The target is the mRNA interferase HigB.

Target sequence: MRVISKKALLDFIKRHPGARSALLTWYSLAQACLAYGYNDLKQTFAGVDYVPPQYTVFDVGGNRFRIVAAIHYNRQSIFVRHVMTHAEYDLWTRKNLNS

Starting nanobody (VHH), numbered sequentially along the chain: DVQLVESGGGLVQAGGSLRVSCAASGRTDRILAMGWFRQAPGKEREFVAAIRWRSGSTYYADSVKGRFTISRDSAKNTVYLQMNSLKPEDTAVYYCAADVVFESINLEYEDAYDYWGQGTQVTVSS

Structure prediction before any mutation:
Amino acid sequence: MRVISKKALLDFIKRHPGARSALLTWYSLAQACLAYGYNDLKQTFAGVDYVPPQYTVFDVGGNRFRIVAAIHYNRQSIFVRHVMTHAEYDLWTRKNLNS
Amino acid sequence: DVQLVESGGGLVQAGGSLRVSCAASGRTDRILAMGWFRQAPGKEREFVAAIRWRSGSTYYADSVKGRFTISRDSAKNTVYLQMNSLKPEDTAVYYCAADVVFESINLEYEDAYDYWGQGTQVTVSS
């Protein structure tokens, strides 16, 4: 699938250099992945959750990091919305999903 | 982090040849691929050619295959586009682009590239 865009990943690595290897692996898998729905993603990604109505959340680097994406399966495109540490993601969910 | 500067554009008659260059500076150790795109007035920017930095593997748009050749000089961190048998429809601003850090499978897409040059004008007169 197309990953749109690499900027969020590059910016996160600048803030968190230890994320580089995990994000490189995720990017490679995401590009090679052919998925037509959430259940297809689970064949490629061990840590992935659907967060309705619009988010798919990837656990990356042994749960150290989260990628929040919007996926357009008909366009084979992954829109990266946020890249966060586990702690940042927990805070984000309280502010954005539980209000 | 990576700066790209195109040069070598100009005016040339149809059937002629022109070579454009793109010099990379800064964190050039991170470059995985370089590409050329072009934008004609009133049109969307389109893929022209790309080269993988380490392997030297090359990729071309169908409209330029057999006429254009992409090459690189790794010592100078420079990519070249040799344009032969030029046609008026090749008239465009030619942009250099670099793919860094995250290796992109599909080099024909603009979102594969992280850094862009300012462009160089190529004009082919009939």

All structures and binding changes described here are computed predictions, not laboratory measurements.

## Step 1: Y109W

What does Y109W do in the binder's CDR3 loop?

Result: Predicted binding is improved. Tyrosine rests against R2, on a target strand, and tryptophan keeps that contact. Its broader ring probably gives the arginine's flat, charged end a better surface to lie on. Y109W is carried forward.

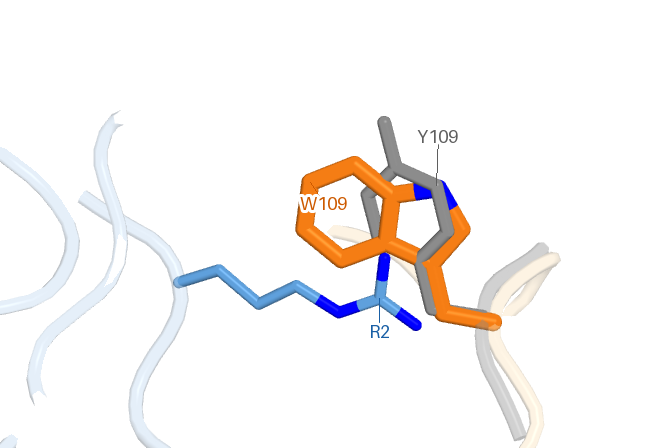
Y109W beside target R2, with the old side chain gray, the new one orange and target residues blue. In every panel, a dashed line is a polar contact in that particular model; the discussion ignores those that don't recur across predictions.

## Step 2: F102I/W109R

How does the running best respond to F102I/W109R, both in CDR3?

Result: It is predicted to bind far worse, with no reliable pose. Binder F102 normally nestles among the target's helical residues K6, L9, L10, I13, L23, L24 and Y27, and its backbone hydrogen-bonds to K6. Isoleucine may underfill this largely hydrophobic pocket, while arginine at 109 may repel target R2. Either could be responsible.

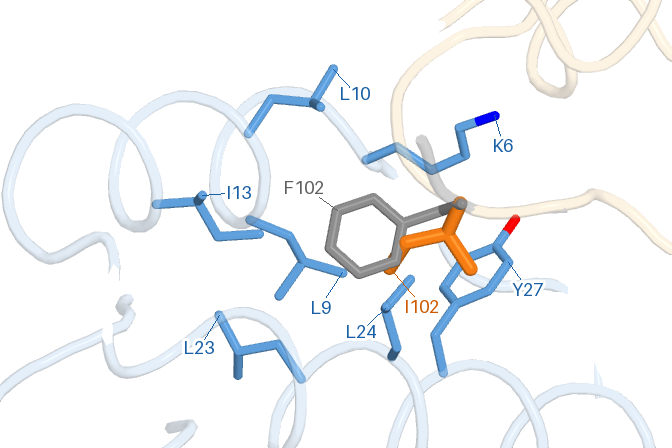
F102I, laid onto the earlier pose, among target K6, L9, L10, I13, L23, L24 and Y27.

## Step 3: I105S

What happens when I105S makes a CDR3 side chain small and polar?

Result: Predicted binding is essentially unchanged. The backbone hydrogen bond to target Q31 persists, and serine replaces isoleucine's packing with a hydrogen bond to the same glutamine. The exchange appears even, and the running best keeps I105.

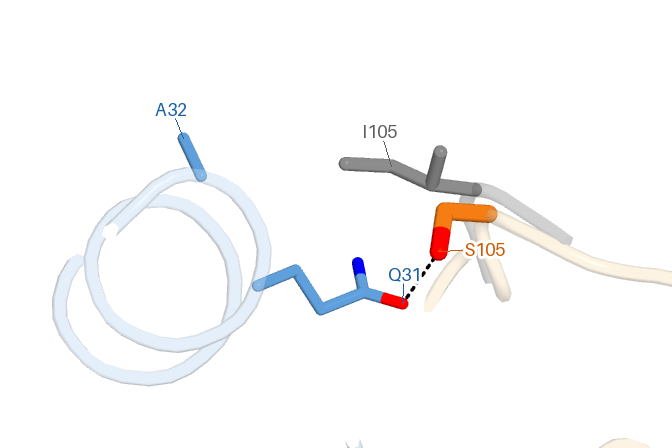
I105S near target Q31 and A32.

## Step 4: D99N/F102L

How does the CDR3 pair D99N/F102L fare?

Result: It ranks far worse, and the binder cannot be placed with confidence. Asparagine lacks the charge behind D99's salt bridge to target K6, and leucine lacks the ring that F102 puts into the pocket. Both are plausible costs, but they cannot be separated here.

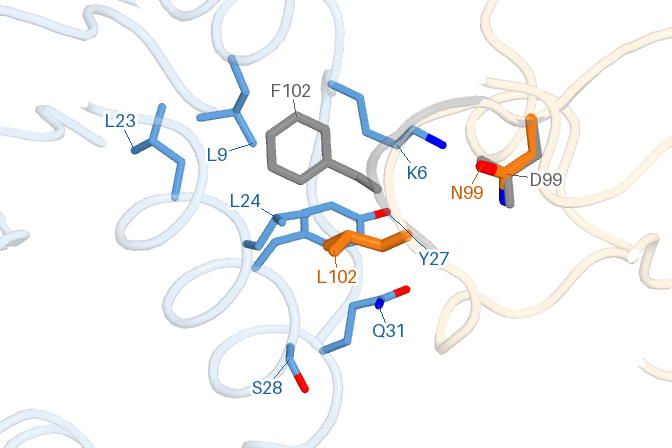
D99N/F102L, laid onto the earlier pose, with target K6, L9, L23, L24 and Y27.

## Step 5: V100R/F102N

What follows from V100R/F102N in the same loop?

Result: Predicted binding is greatly reduced, leaving no dependable pose. Binder V100 lies against target L10, and F102 fills the adjoining pocket. Charged and polar replacements probably suit this greasy surface poorly, though neither is tested alone.

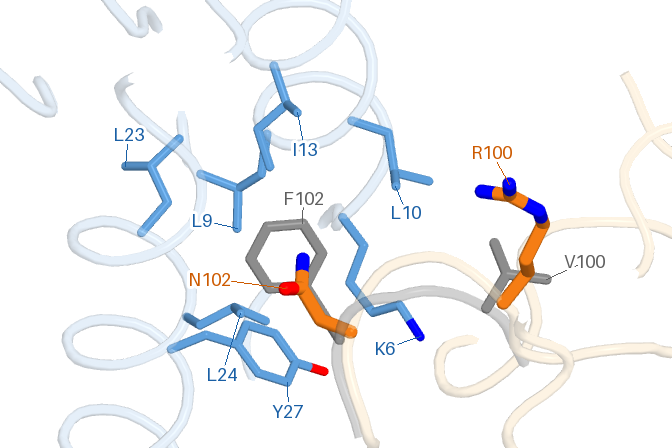
V100R/F102N, laid onto the earlier pose, with target L10 and neighbors including K6, I13 and Y27.

## Step 6: W109D

What does an acid at 109, W109D, do?

Result: The mutation is predicted to diminish binding sharply, and no convincing complex forms. Aspartate could in principle pair with target R2, but it removes the ring that R2 lies against. A broad surface seems to matter more here than opposite charge.

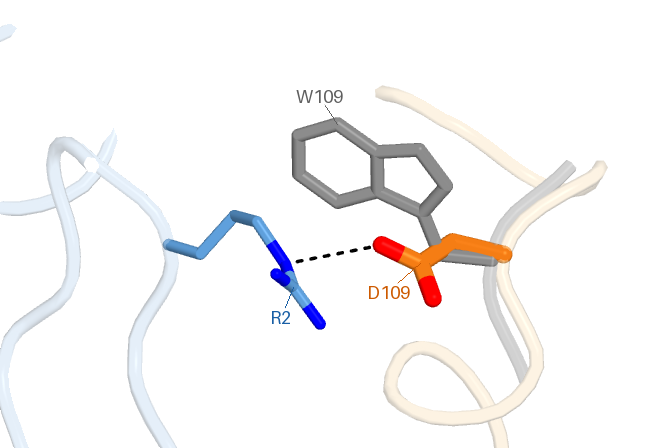
W109D beside target R2.

## Step 7: R30D

What is the effect of R30D, a charge reversal in CDR1?

Result: The design is predicted to bind better. Binder R30 makes no consistent contact in the running best, and in the starting design it sits near the like-charged target R20. Aspartate forms a salt bridge with R20, likely turning an unfavorable neighbor into a partner. R30D joins Y109W in the running best.

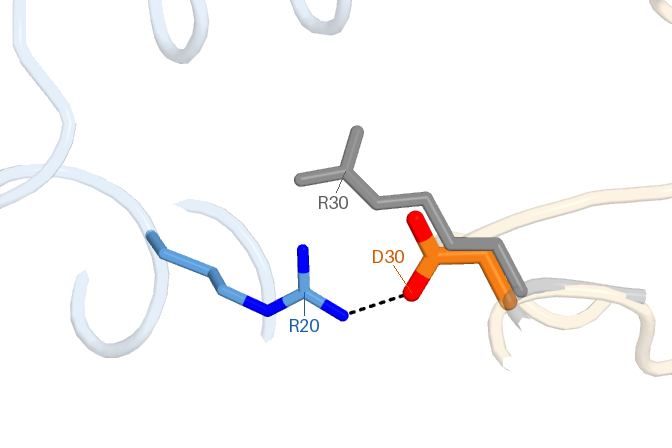
R30D beside target R20.

## Step 8: V101W/E103S

What comes of V101W/E103S, on either side of binder F102?

Result: The pair ranks far worse, with no trustworthy placement. V101 touches target L10, where tryptophan may be too bulky. E103 bonds to target Q31 through its backbone, which serine could also do, but the blame cannot be assigned to one mutation.

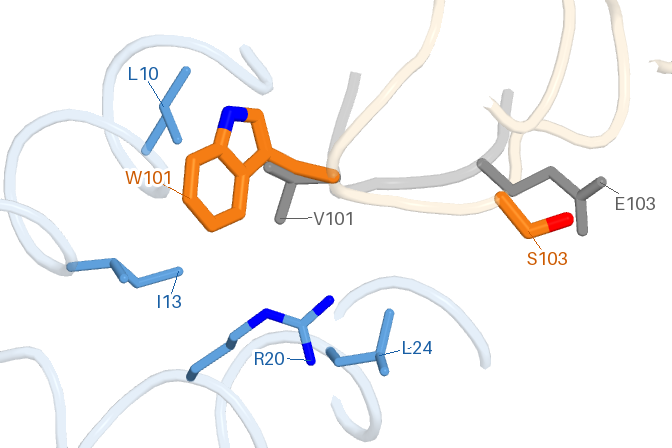
V101W/E103S, with target L10, I13, R20 and L24.

## Step 9: W109K

How does lysine compare with tryptophan in W109K?

Result: Predicted binding is strongly reduced, and the pose becomes uncertain. Lysine brings a positive charge toward target R2. Since aspartate also fares badly, the loss of the aromatic ring is a likelier common cause than repulsion.

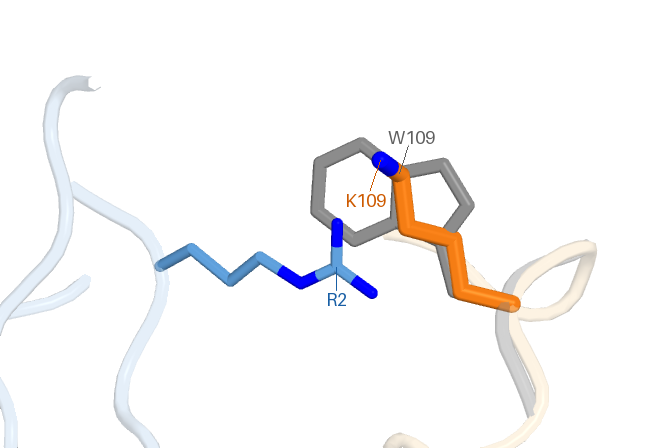
W109K, laid onto the earlier pose, beside target R2.

## Step 10: W109E/Y115E

What happens with two CDR3 glutamates, W109E/Y115E?

Result: The variant is predicted to bind far worse and has no credible pose. Binder Y115 only grazes target K14, whereas W109 supports target R2. Losing tryptophan could suffice, as in steps 6 and 9, so little is learned about 115.

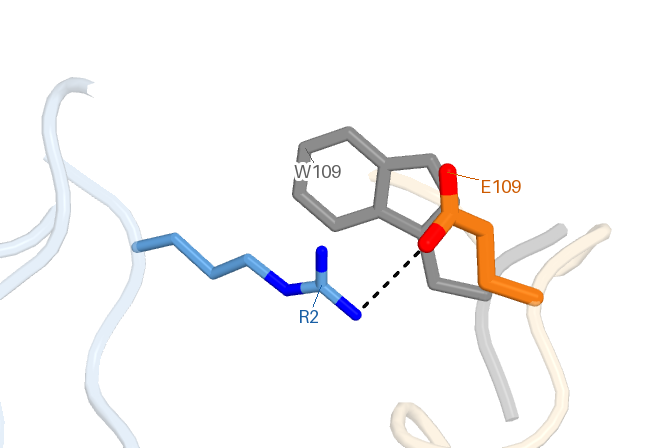
W109E beside target R2.

## Step 11: A112V

What does the extra bulk of A112V do in CDR3?

Result: It ranks about the same. Both residues hydrogen-bond to target K6 through the backbone. Elsewhere, binder V100 gains a backbone bond to K6 while S104 loses its hydrogen bond to that lysine, changes that may cancel. A112 stays.

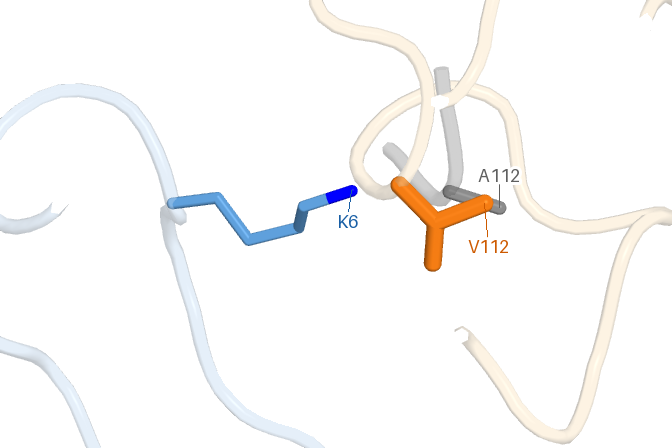
A112V beside target K6.

## Step 12: D30E/I105V

How do the conservative swaps D30E/I105V fare?

Result: Predicted binding is about unchanged. Glutamate preserves the salt bridge to target R20, and valine preserves both the packing and the backbone bond with target Q31. Both positions seem tolerant of a small change in length. Neither mutation is kept.

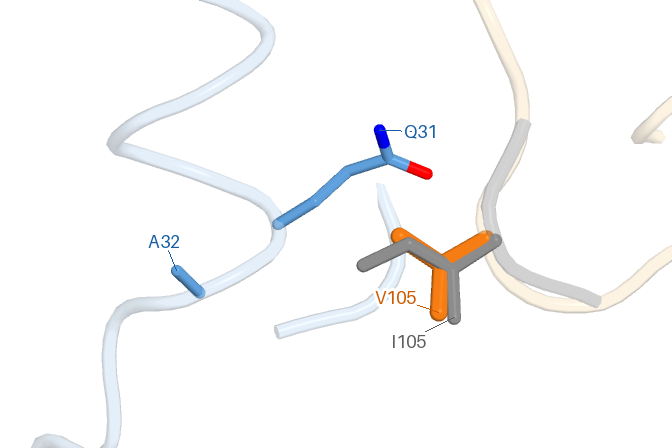
I105V near target Q31 and A32.

## Step 13: S104V/I105S

What does S104V/I105S do to neighboring CDR3 positions?

Result: The pair is predicted to boost binding. Valine trades S104's hydrogen bond to target K6 for nonpolar contact, plausibly with the lysine's hydrocarbon stem. S105 keeps the backbone bond and packing with target Q31 and adds a hydrogen bond. I105S alone was neutral in step 3, which points toward V104, but that was an earlier background and the two may cooperate. Both enter the running best.

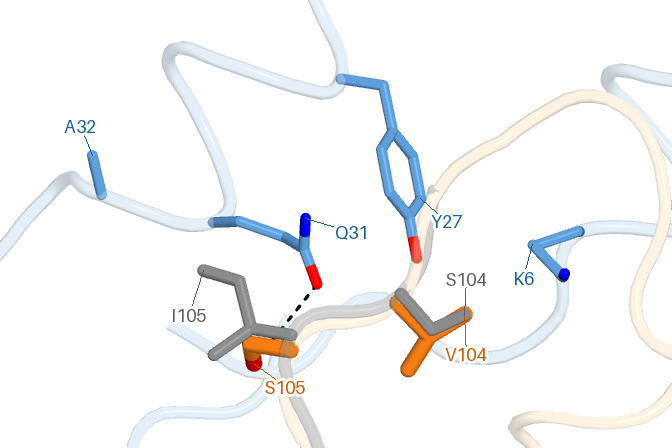
S104V/I105S with target K6, Y27, Q31 and A32.

## Step 14: V101D

What is the effect of a negative charge at 101, V101D?

Result: The design ranks far worse. Binder V101 now touches target L10 and R20. Aspartate still meets L10 and forms a salt bridge with R20, but binder D30 loses its own bridge to R20 and V100 loses contact with L10. The new bridge seems merely to displace an existing one while putting charge against a hydrophobic surface.

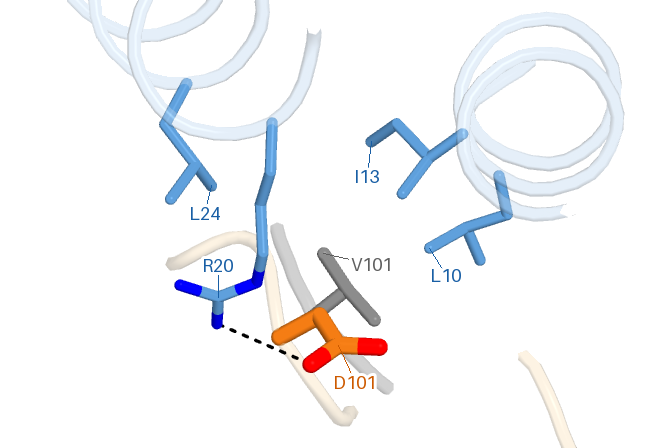
V101D with target L10, I13, R20 and L24.

## Step 15: F102I/W109E

How does the binder respond to F102I/W109E?

Result: Predicted binding is heavily reduced, with no settled pose. The pair removes the ring in the target's helical pocket and the ring against target R2. Glutamate at 109 does not rescue the design any more than arginine did in step 2, and the cost of F102I itself remains unknown.

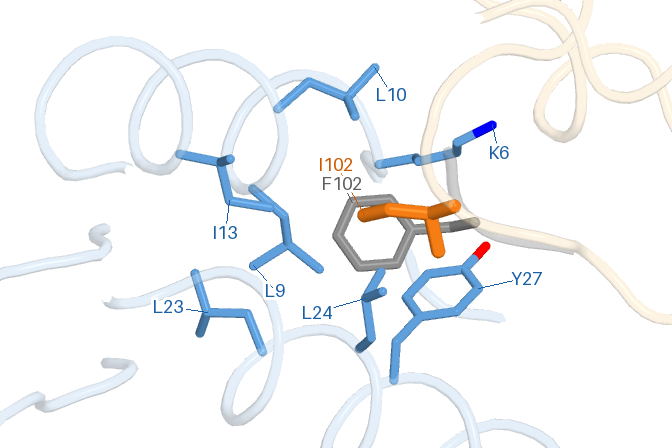
F102I among target K6, L9, L10, I13, L23, L24 and Y27.

## Step 16: V100D/D111H

What do the CDR3 mutations V100D/D111H bring?

Result: They are predicted to diminish binding greatly, and the binder's position is unresolved. Aspartate puts charge where V100 meets target L10, and histidine removes the acid that bridges D111 to target R2. Either change, or both, may explain the loss.

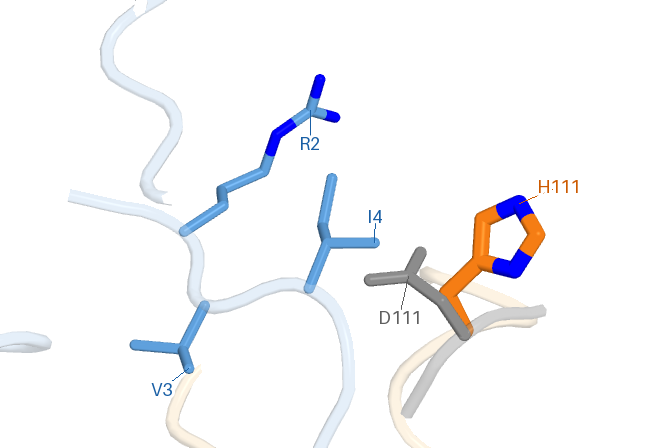
D111H near target R2, V3 and I4.

## Step 17: F102W

What does a larger aromatic ring, F102W, do?

Result: It is predicted to bind far worse, without a reliable pose. This mutation isolates position 102 and shows that aromatic character is not enough. The pocket around target L9, L10, I13, L23, L24 and Y27 probably fits phenylalanine too closely to accept tryptophan's shape.

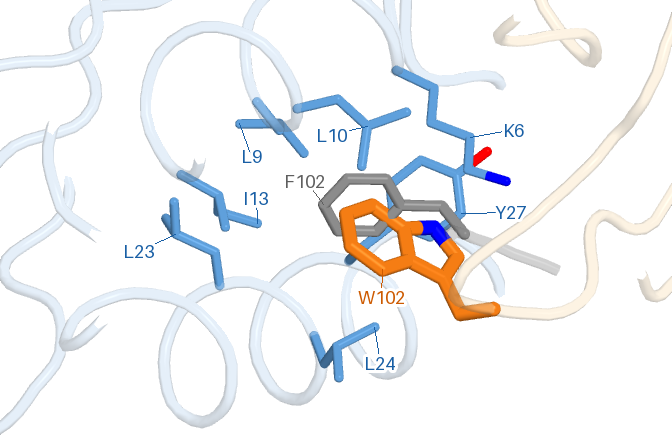
F102W among target K6, L9, L10, I13, L23, L24 and Y27.

## Step 18: V101L/W109Y

How does V101L/W109Y compare with the running best?

Result: It ranks worse. Leucine keeps contact with target L10 and reaches L24, but leaves R20, and binder V100 loses touch with L10. Tyrosine still lies against target R2, yet reverses the gain of step 1. That reversal may account for the decline, so leucine's own effect is unclear.

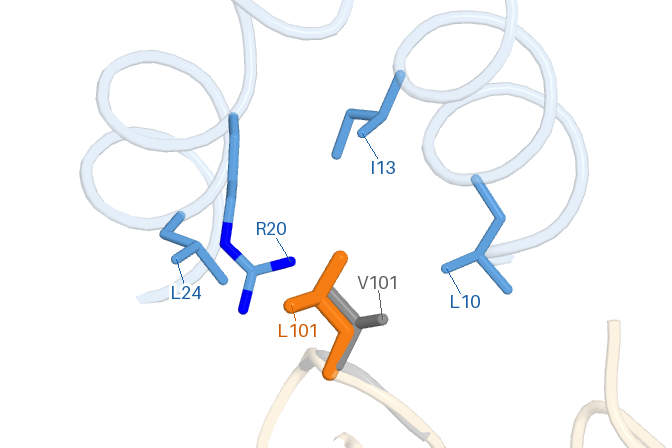
V101L with target L10, I13, R20 and L24.

## The overall best

The best design, from step 13, carries R30D/S104V/I105S/Y109W. It is predicted to bind far better than the start, and its modelled interface is moderately confident.

Final sequence: DVQLVESGGGLVQAGGSLRVSCAASGRTDDILAMGWFRQAPGKEREFVAAIRWRSGSTYYADSVKGRFTISRDSAKNTVYLQMNSLKPEDTAVYYCAADVVFEVSNLEWEDAYDYWGQGTQVTVSS

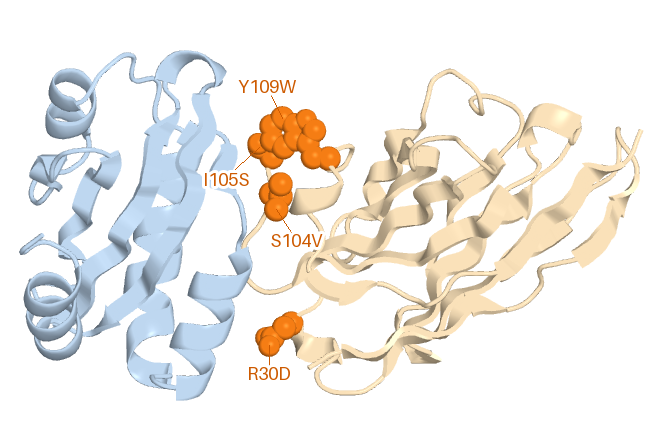
The final complex, with the target pale blue, the binder pale orange and side chains that differ from the start as orange spheres.

## What HigB wants from a binder

The predictions favor a CDR3 with two aromatic anchors. Binder F102 fills the hydrophobic pocket on the target's helices. Every variant replacing it ranks far worse, though only tryptophan is tested alone. Position 109 needs a ring against target R2, with tryptophan preferred to tyrosine.

Around these anchors, the predictions favor valines at binder 100 and 101 against target L10, and V104 against target K6 in combination with S105. Position 105 accepts isoleucine, valine or serine beside target Q31, and 112 accepts alanine or valine, probably because both positions bond through the backbone.

Binder acids meet the target's basic residues. D30 pairs with R20, and glutamate appears to serve as well. D99 and D114 pair with K6, D111 with R2 and framework D1 with K14, although none of these four is tested alone.

The predictions argue against resizing F102, putting either charge at 109, keeping arginine at 30, or adding an acid at 101, where it seems to compete for target R20. Opposite charge is favored where it leaves the hydrophobic and aromatic contacts intact.